Scientist: The target is BH1254 from Halalkalibacterium halodurans: MDCLASQRYVLIRQEIGWIEKRTIEETFEMHLFPDQLVTSSETFPLKQILDISYRKSEEDMGYLYLHTTSGVRTFIIKDDPKPFVQAFHRLTKGDAYLS

The starting design is an 84-residue minibinder: MSEARRRFEEAARKAREVREFLGAGGRLEDLRESYRDLREALRELREEYRRNPEGSDKGALKFVENTVWMIERYREILERARRQ

Predicted complex (target, then binder):
């Protein structure tokens, strides 16, 4: 398995309990491979991803956006996504093989 | 709930609808009015936050800001793709 980079993200949902409403966070990872990007729910061939953008300050949750040919996927992130996005750009804007 | 808080909630709801539309593959060209409305709402929310930070919903403000930013970035990405 040639995973080149990974990015953690969270899904937030609410559960209605007997007494009160609760907020639940679940953490997932997306994985960048030489030919595809895989999230917890979808797989994208890299040619279907036009770009990846993000907005995050160091102290707060941020957003990462996959701009795909089938729509814009939004991910809530807590970690700095710069290494992941840089890996994507190296892969899609340079040689796919660096060894 | 105050009138100011209601404005934060309404803007956030609109931003969420835009994100859902784009996530389902909706075209950016169909969001011209929504984008204009979100930009105006963002201006109003920023002004309200400046006047009354404690009575404002900063999370909603950031959510709307990030949505407007994403739309503008996506327009740039699509324009670049068209030139290639």
């Amino acid at each position: 398995m040639d995973c080149l980079a990974s990015q953690r993200y969270v899904l937030i949902r609410q559960e209605i309990g007997w007494i009160e409403k609760r907020t639940i966070e679940e953490t997932f990872e997306m994985h960048l491979f030489p030919d595809q990007l895989v999230t917890s729910s979808e797989t994208f061939p890299l040619k279907q991803i036009l770009d990846i953008s993000y907005r995050k300050s160091e102290e707060d949750m941020g957003y990462l956006y996959l701009h795909t040919t089938s729509g814009v996927r939004t991910f809530i992130i807590k970690d700095d996504p710069k290494p992941f996005v840089q890996a994507f750009h190296r892969l899609t804007k340079g040689d796919a093989y660096l060894s | 709930m105050s009138e100011a808080r209601r404005r934060f909630e309404e803007a956030a709801r609109k931003a969420r609808e835009v994100r859902e539309f784009l996530g389902a593959g909706g075209r950016l060209e169909d969001l011209r009015e929504s984008y204009r409305d979100l930009r105006e709402a963002l201006r109003e929310l920023r002004e309200e936050y400046r006047r009354n930070p404690e009575g404002s919903d900063k999370g909603a403000l950031k959510f709307v800001e990030n949505t407007v930013w994403m739309i503008e970035r996506y327009r740039e990405i699509l324009e670049r793709a068209r030139r290639q």

Where do they meet?

Colleague: Mostly on the target's strands. Binder helix 1 lies by target Y65, V72 and R73, while helix 3 covers D51, R55, Y63, Y65 and H67. Both chains have an R73. The structures are modeled, so every binding effect is a prediction rather than a measurement.

Scientist: Would Y74K, in helix 3, hurt how the binder sticks?

Colleague: Yes, it's predicted to hurt badly. Y74 rests against target H67 and V72, and with lysine no reliable binding arrangement emerges. A flexible, charged chain probably cannot stand in for that ring.

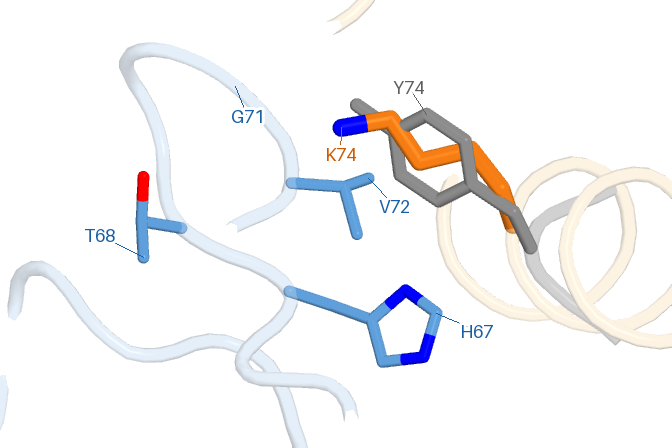
Y74K, with the old side chain gray, the new one orange, and target H67, T68, G71 and V72 blue. The close-ups each come from a single predicted structure, whose polar contacts are dashed; a bond that most other predictions lack is treated as absent in the text.

Scientist: Suppose R80I goes in, near the end of that helix. What happens?

Colleague: Binding would probably weaken. R80 forms a salt bridge with target D51, whereas isoleucine makes no lasting contact. Losing the charge pair is the likely cost.

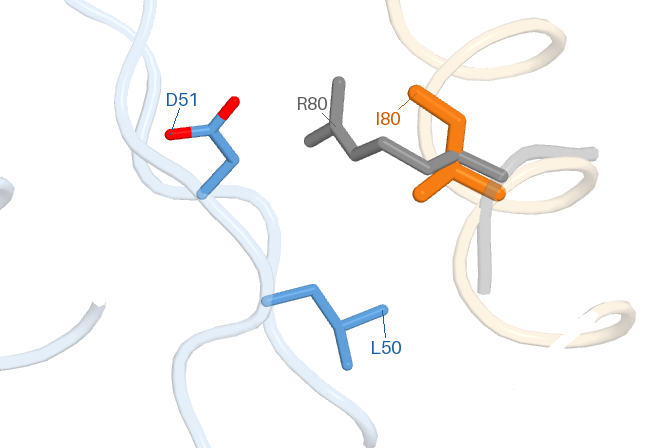
R80I beside target L50 and D51.

Scientist: Does binding rise with L22M and L78A together?

Colleague: No, it's predicted to fall sharply. In helix 1, L22 nestles against target V72, their backbones hydrogen-bonded, while L78 in helix 3 only grazes target L50. The variant has no dependable placement. I suspect the loss of leucine's fit at 22, but either replacement could be responsible.

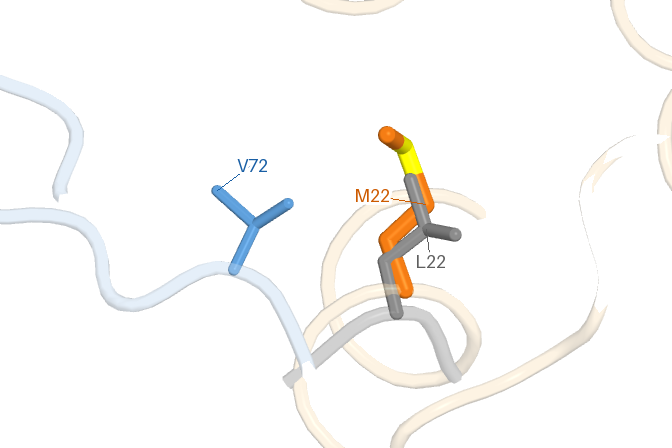
L22M beside target V72.

Scientist: Would G23D, in helix 1, hurt?

Colleague: No, it should help, actually. Aspartate keeps glycine's backbone hydrogen bond to target R73 and adds one between its backbone and target V72's. Binder G25 loses its bond to target S70, but binder Y74 gains bonds to the target backbone at T68 and G71, and binder R73 meets target H67. The benefit may come from this broader reseating. This becomes the working design.

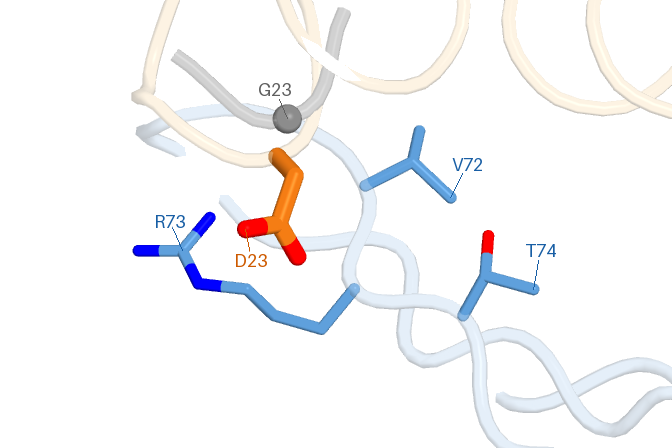
G23D with target V72, R73 and T74.

Scientist: Suppose we add M70R in helix 3.

Colleague: Binding would likely weaken greatly. M70 lies against target Y65 and V72, and the arginine version finds no convincing fit. Burying a charge on that largely nonpolar patch is probably costly.

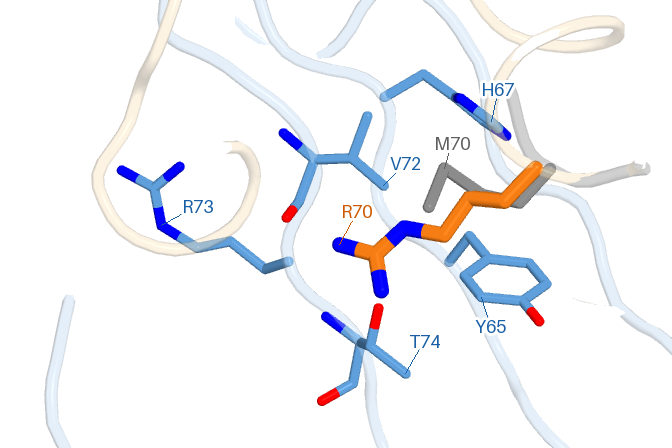
M70R laid onto the earlier design's pose, with target Y65, H67, V72, R73 and T74.

Scientist: Does binding rise after R19E, in helix 1?

Colleague: Yes, it's predicted to rise. Arginine's hydrogen bond to target Y65 gives way to glutamate resting on target T74. The contacts just gained by binder R73 and Y74 disappear, so the contacts don't readily explain the improvement. The working design now carries G23D and R19E.

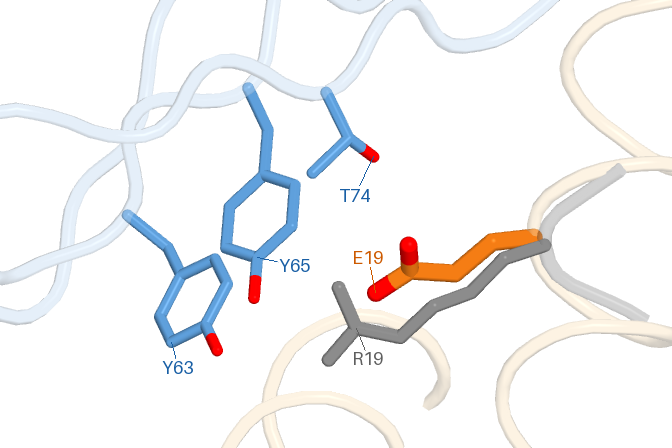
R19E with target Y63, Y65 and T74.

Scientist: Would L22T plus R73E, in the binder's helix 3, hurt?

Colleague: Yes, that's predicted to hurt. Threonine preserves leucine's backbone bond and contact with target V72, though it offers less nonpolar surface. Binder position 73 trades a salt bridge with target D51 for a hydrogen bond to target S53. Either change could account for the loss.

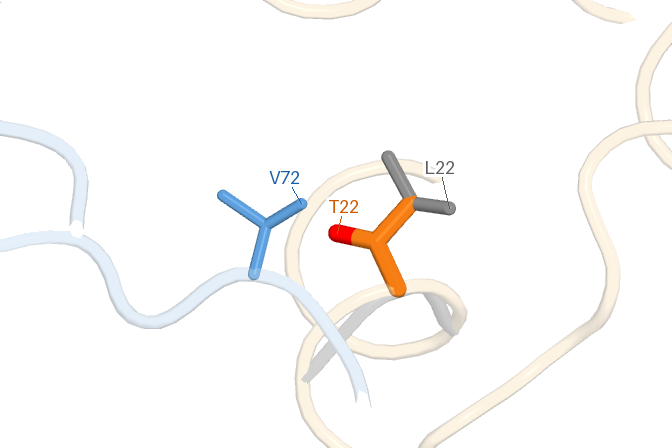
L22T beside target V72.

Scientist: What would happen with D23Y?

Colleague: Probably little change in predicted binding. In the working design, D23 has both a backbone hydrogen bond and a salt bridge to target R73. Tyrosine keeps the bond and leans against that arginine, while binder M70 picks up target H67. Packing may offset the lost charge pair. D23 stays.

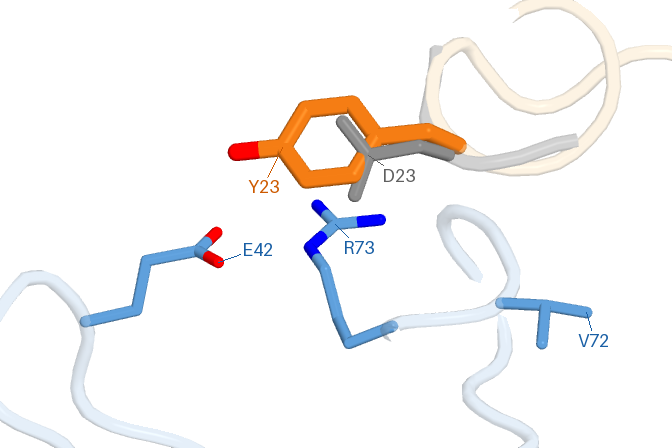
D23Y with target E42, V72 and R73.

Scientist: Does binding rise with G25Q and R80V?

Colleague: No, it's expected to stay flat. In the binder's loop, G25 only brushes target S70 and G71, while glutamine settles against S70. Valine makes no stable contact, but R80 now sits near the like-charged target K93, so there may be little to lose. Elsewhere, binder R73 regains target H67 and Y74 its bonds to the target backbone, while D23 loses its salt bridge. Neither replacement is kept.

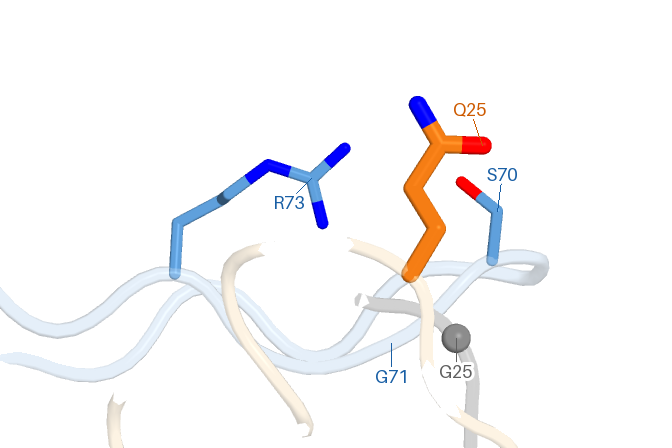
G25Q with target S70, G71 and R73.

Scientist: Would D23L hurt?

Colleague: Yes, binding should weaken. Leucine touches target R73 but loses both the salt bridge and the backbone hydrogen bond, and binder M70 shifts from target V72 to H67. Since tyrosine keeps that bond and is tolerated, the bond may matter more than the charge.

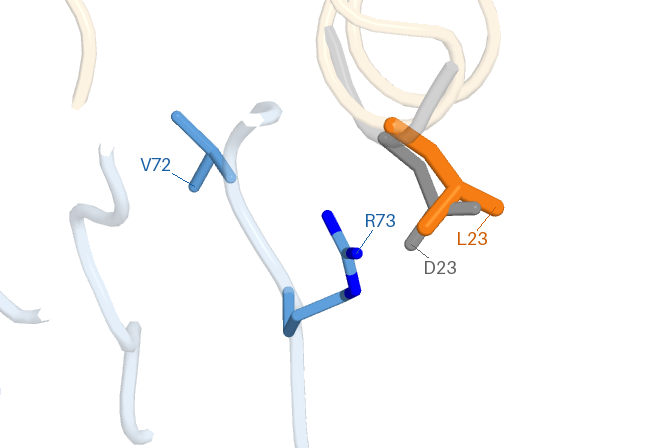
D23L with target V72 and R73.

Scientist: Suppose R73W and I77N both enter helix 3.

Colleague: Predicted binding would drop steeply. Binder R73 pairs with target D51, and I77 covers target L50, D51 and H67. With both replaced, the binder cannot be placed reliably. Tryptophan's bulk or asparagine's poorer packing might be why, but their effects can't be separated.

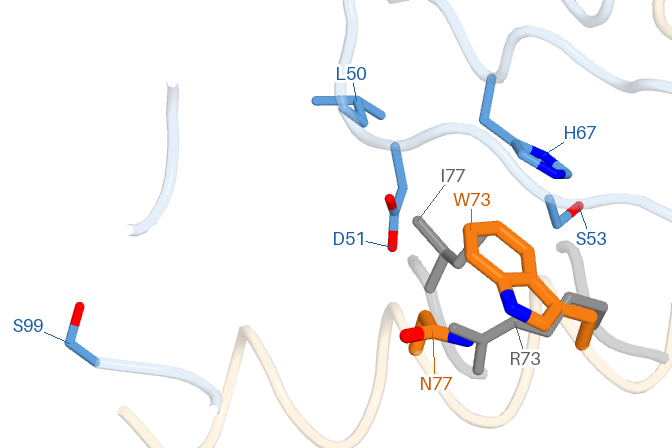
R73W and I77N with target L50, D51, S53, H67 and S99.

Scientist: Does N66L, earlier in that helix, raise binding?

Colleague: No, it's predicted to fall. Leucine still contacts target R55 and Y63, but asparagine's backbone hydrogen bond to target Y65 is gone, as is binder D23's salt bridge. Binder R73 and Y74 regain contacts, apparently without making up the difference. A polar residue may better suit a spot beside R55.

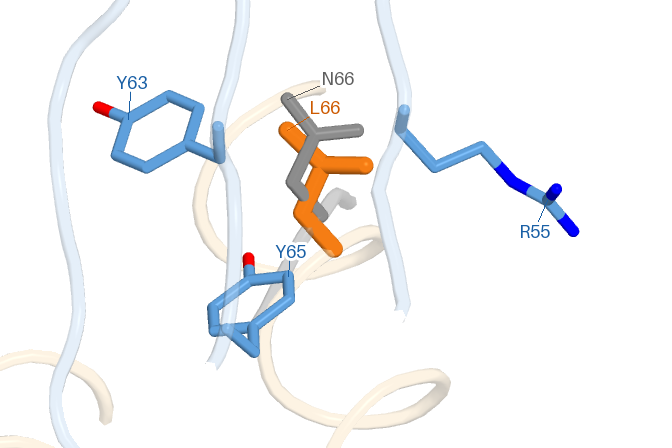
N66L with target R55, Y63 and Y65.

Scientist: Would M70F hurt?

Colleague: Yes, the predicted damage is large. Methionine fits against target Y65 and V72, while phenylalanine leaves no trustworthy complex. Given the arginine result too, this spot seems to need a side chain that is both nonpolar and slender.

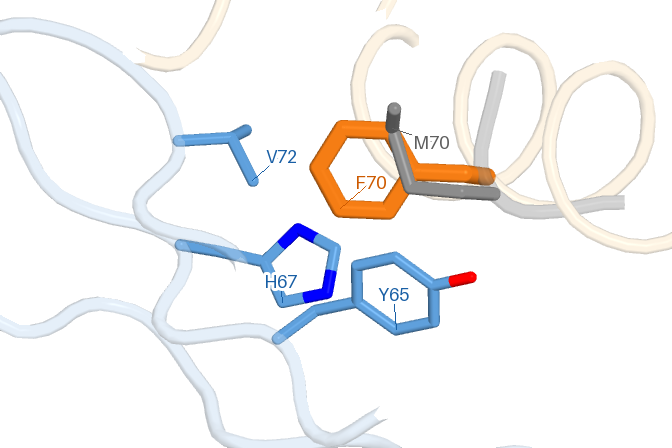
M70F with target Y65, H67 and V72.

Scientist: What if L22R and I77F are introduced together?

Colleague: Binding would probably be far weaker. No credible arrangement remains to show what replaces L22's contact with target V72 or I77's with target L50, D51 and H67. A charge beside valine or crowding by the ring could each contribute.

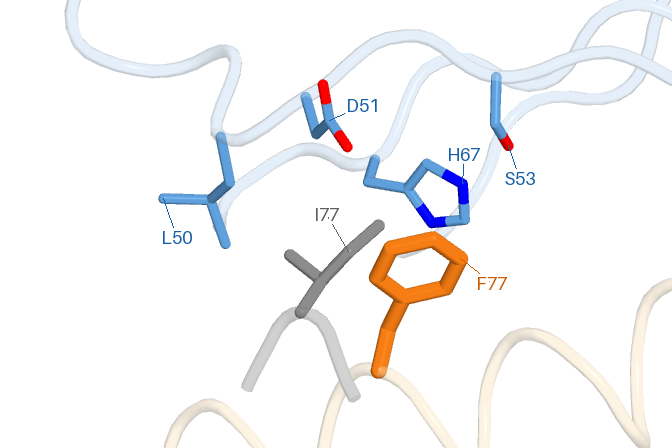
I77F with target L50, D51, S53 and H67.

Scientist: Does binding rise after E19N?

Colleague: No, the prediction stays flat. Glutamate rests against target T74, and asparagine hydrogen-bonds to it instead, so a negative charge seems unnecessary here. The working design keeps E19.

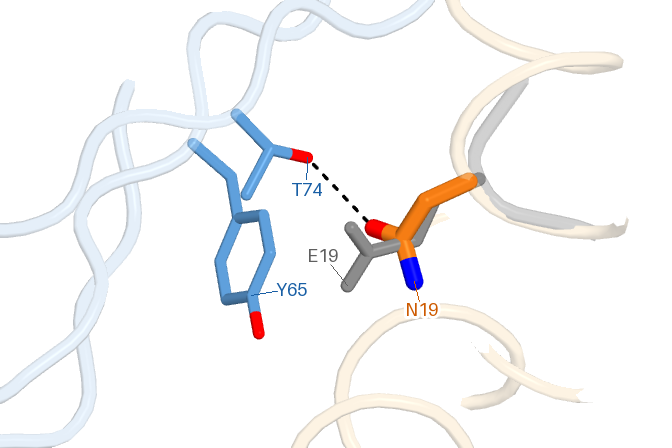
E19N with target Y65 and T74.

Scientist: Would E19R together with binder R73E hurt?

Colleague: No, likely no real effect on modeled binding. Position 19 leaves target T74 and bonds to Y65 again. E73 gives up arginine's bridge to target D51, bonding to S53 and touching H67. Binder Y74 gains contacts at target T68 and G71, while binder D23 and N66 lose some of theirs. Gains and losses may cancel, and neither replacement is kept.

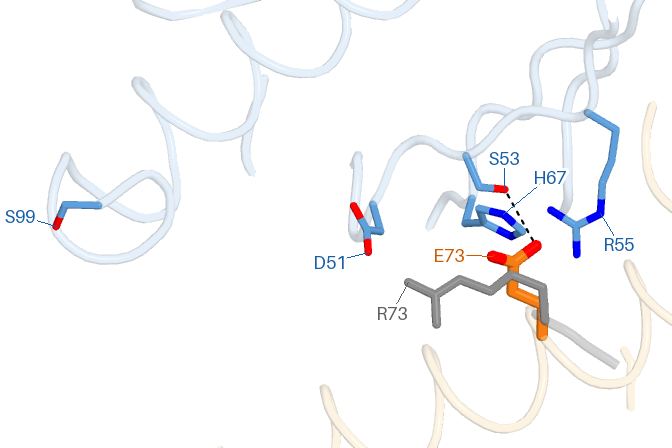
Binder R73E with target D51, S53, R55, H67 and S99.

Scientist: Suppose N66D and I77T go in together.

Colleague: Binding would likely improve. Aspartate retains asparagine's contacts and adds a salt bridge to target R55. Threonine keeps isoleucine's contact with target L50 and H67, leaves D51, and hydrogen-bonds to H67. Binder Y74 again bonds to the target backbone, though binder D23 and R73 lose their salt bridges. Both new side chains seem to suit their neighbors, so neither gets sole credit. Both join the working design.

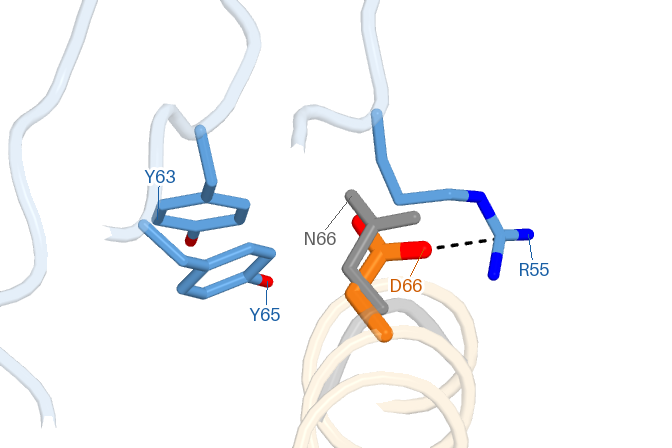
N66D with target R55, Y63 and Y65.

Scientist: Does binding rise with binder R73M?

Colleague: No, it should stay level. This arginine now only skims target H67, as does methionine, so there is probably little at stake. The arginine stays.

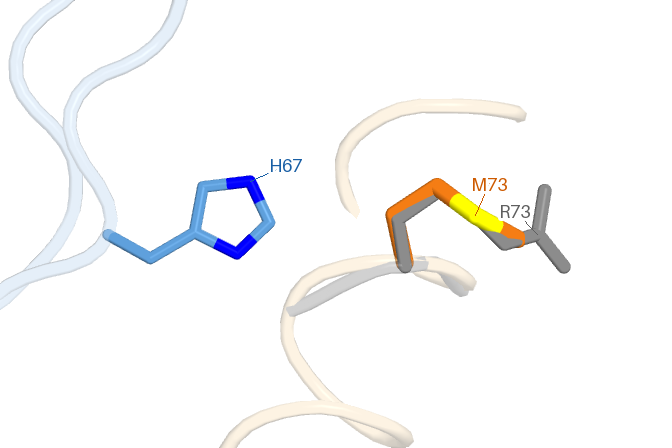
Binder R73M beside target H67.

Scientist: Would T77Y hurt?

Colleague: No, no real effect is predicted. Tyrosine loses threonine's hydrogen bond to target H67, but still covers L50 and H67 and reaches D51. Binder L78 takes over from A81 against target L50. Extra packing may balance the lost bond. T77 stays.

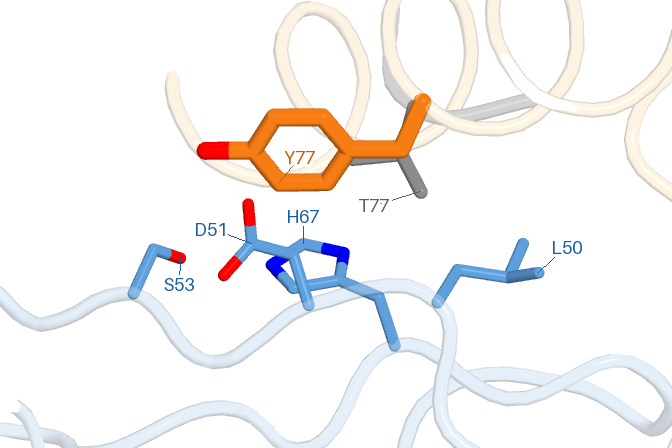
T77Y with target L50, D51, S53 and H67.

Scientist: Which design comes out best overall?

Colleague: The one carrying R19E, G23D, N66D and I77T. Its interface is modeled with confidence, and it is predicted to bind far better than the start: MSEARRRFEEAARKAREVEEFLDAGGRLEDLRESYRDLREALRELREEYRRNPEGSDKGALKFVEDTVWMIERYRETLERARRQ

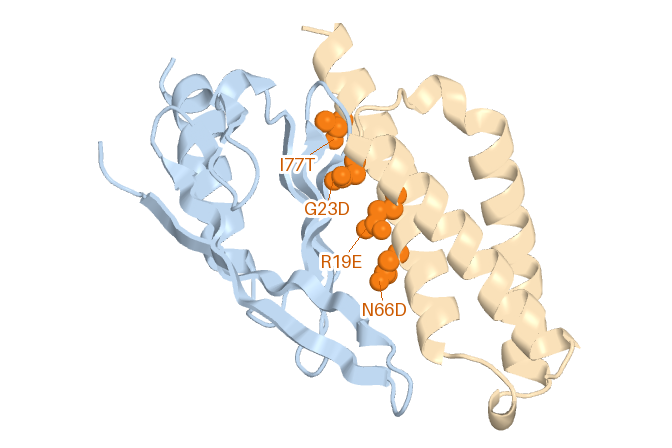
The final complex, with the target pale blue, the binder pale orange, and side chains that differ from the start as orange spheres.

Scientist: So what does this target want from a binder?

Colleague: The predictions favor a nonpolar and aromatic center. Binder L22 meets target V72, slender M70 lies on target Y65 and V72, and Y74 covers target H67 and V72 while bonding to the nearby backbone. Binder W69 spans target S53 through R55 and Y65, though no replacement tests it.

Around that center, they favor aspartate at binder position 66 facing target R55, together with threonine at 77 against target L50 and H67, where tyrosine also serves. Binder position 23 takes aspartate or tyrosine, both keeping the backbone bond to target R73, and 19 takes glutamate or asparagine beside target T74. Binder R80 seems useful when it pairs with target D51, while binder position 73 accepts methionine once its own bridge is gone.

They argue against lysine at 74, arginine or phenylalanine at 70, and leucine at 23 or 66. Replacing L22 also looks risky, although each design that does so carries a second replacement.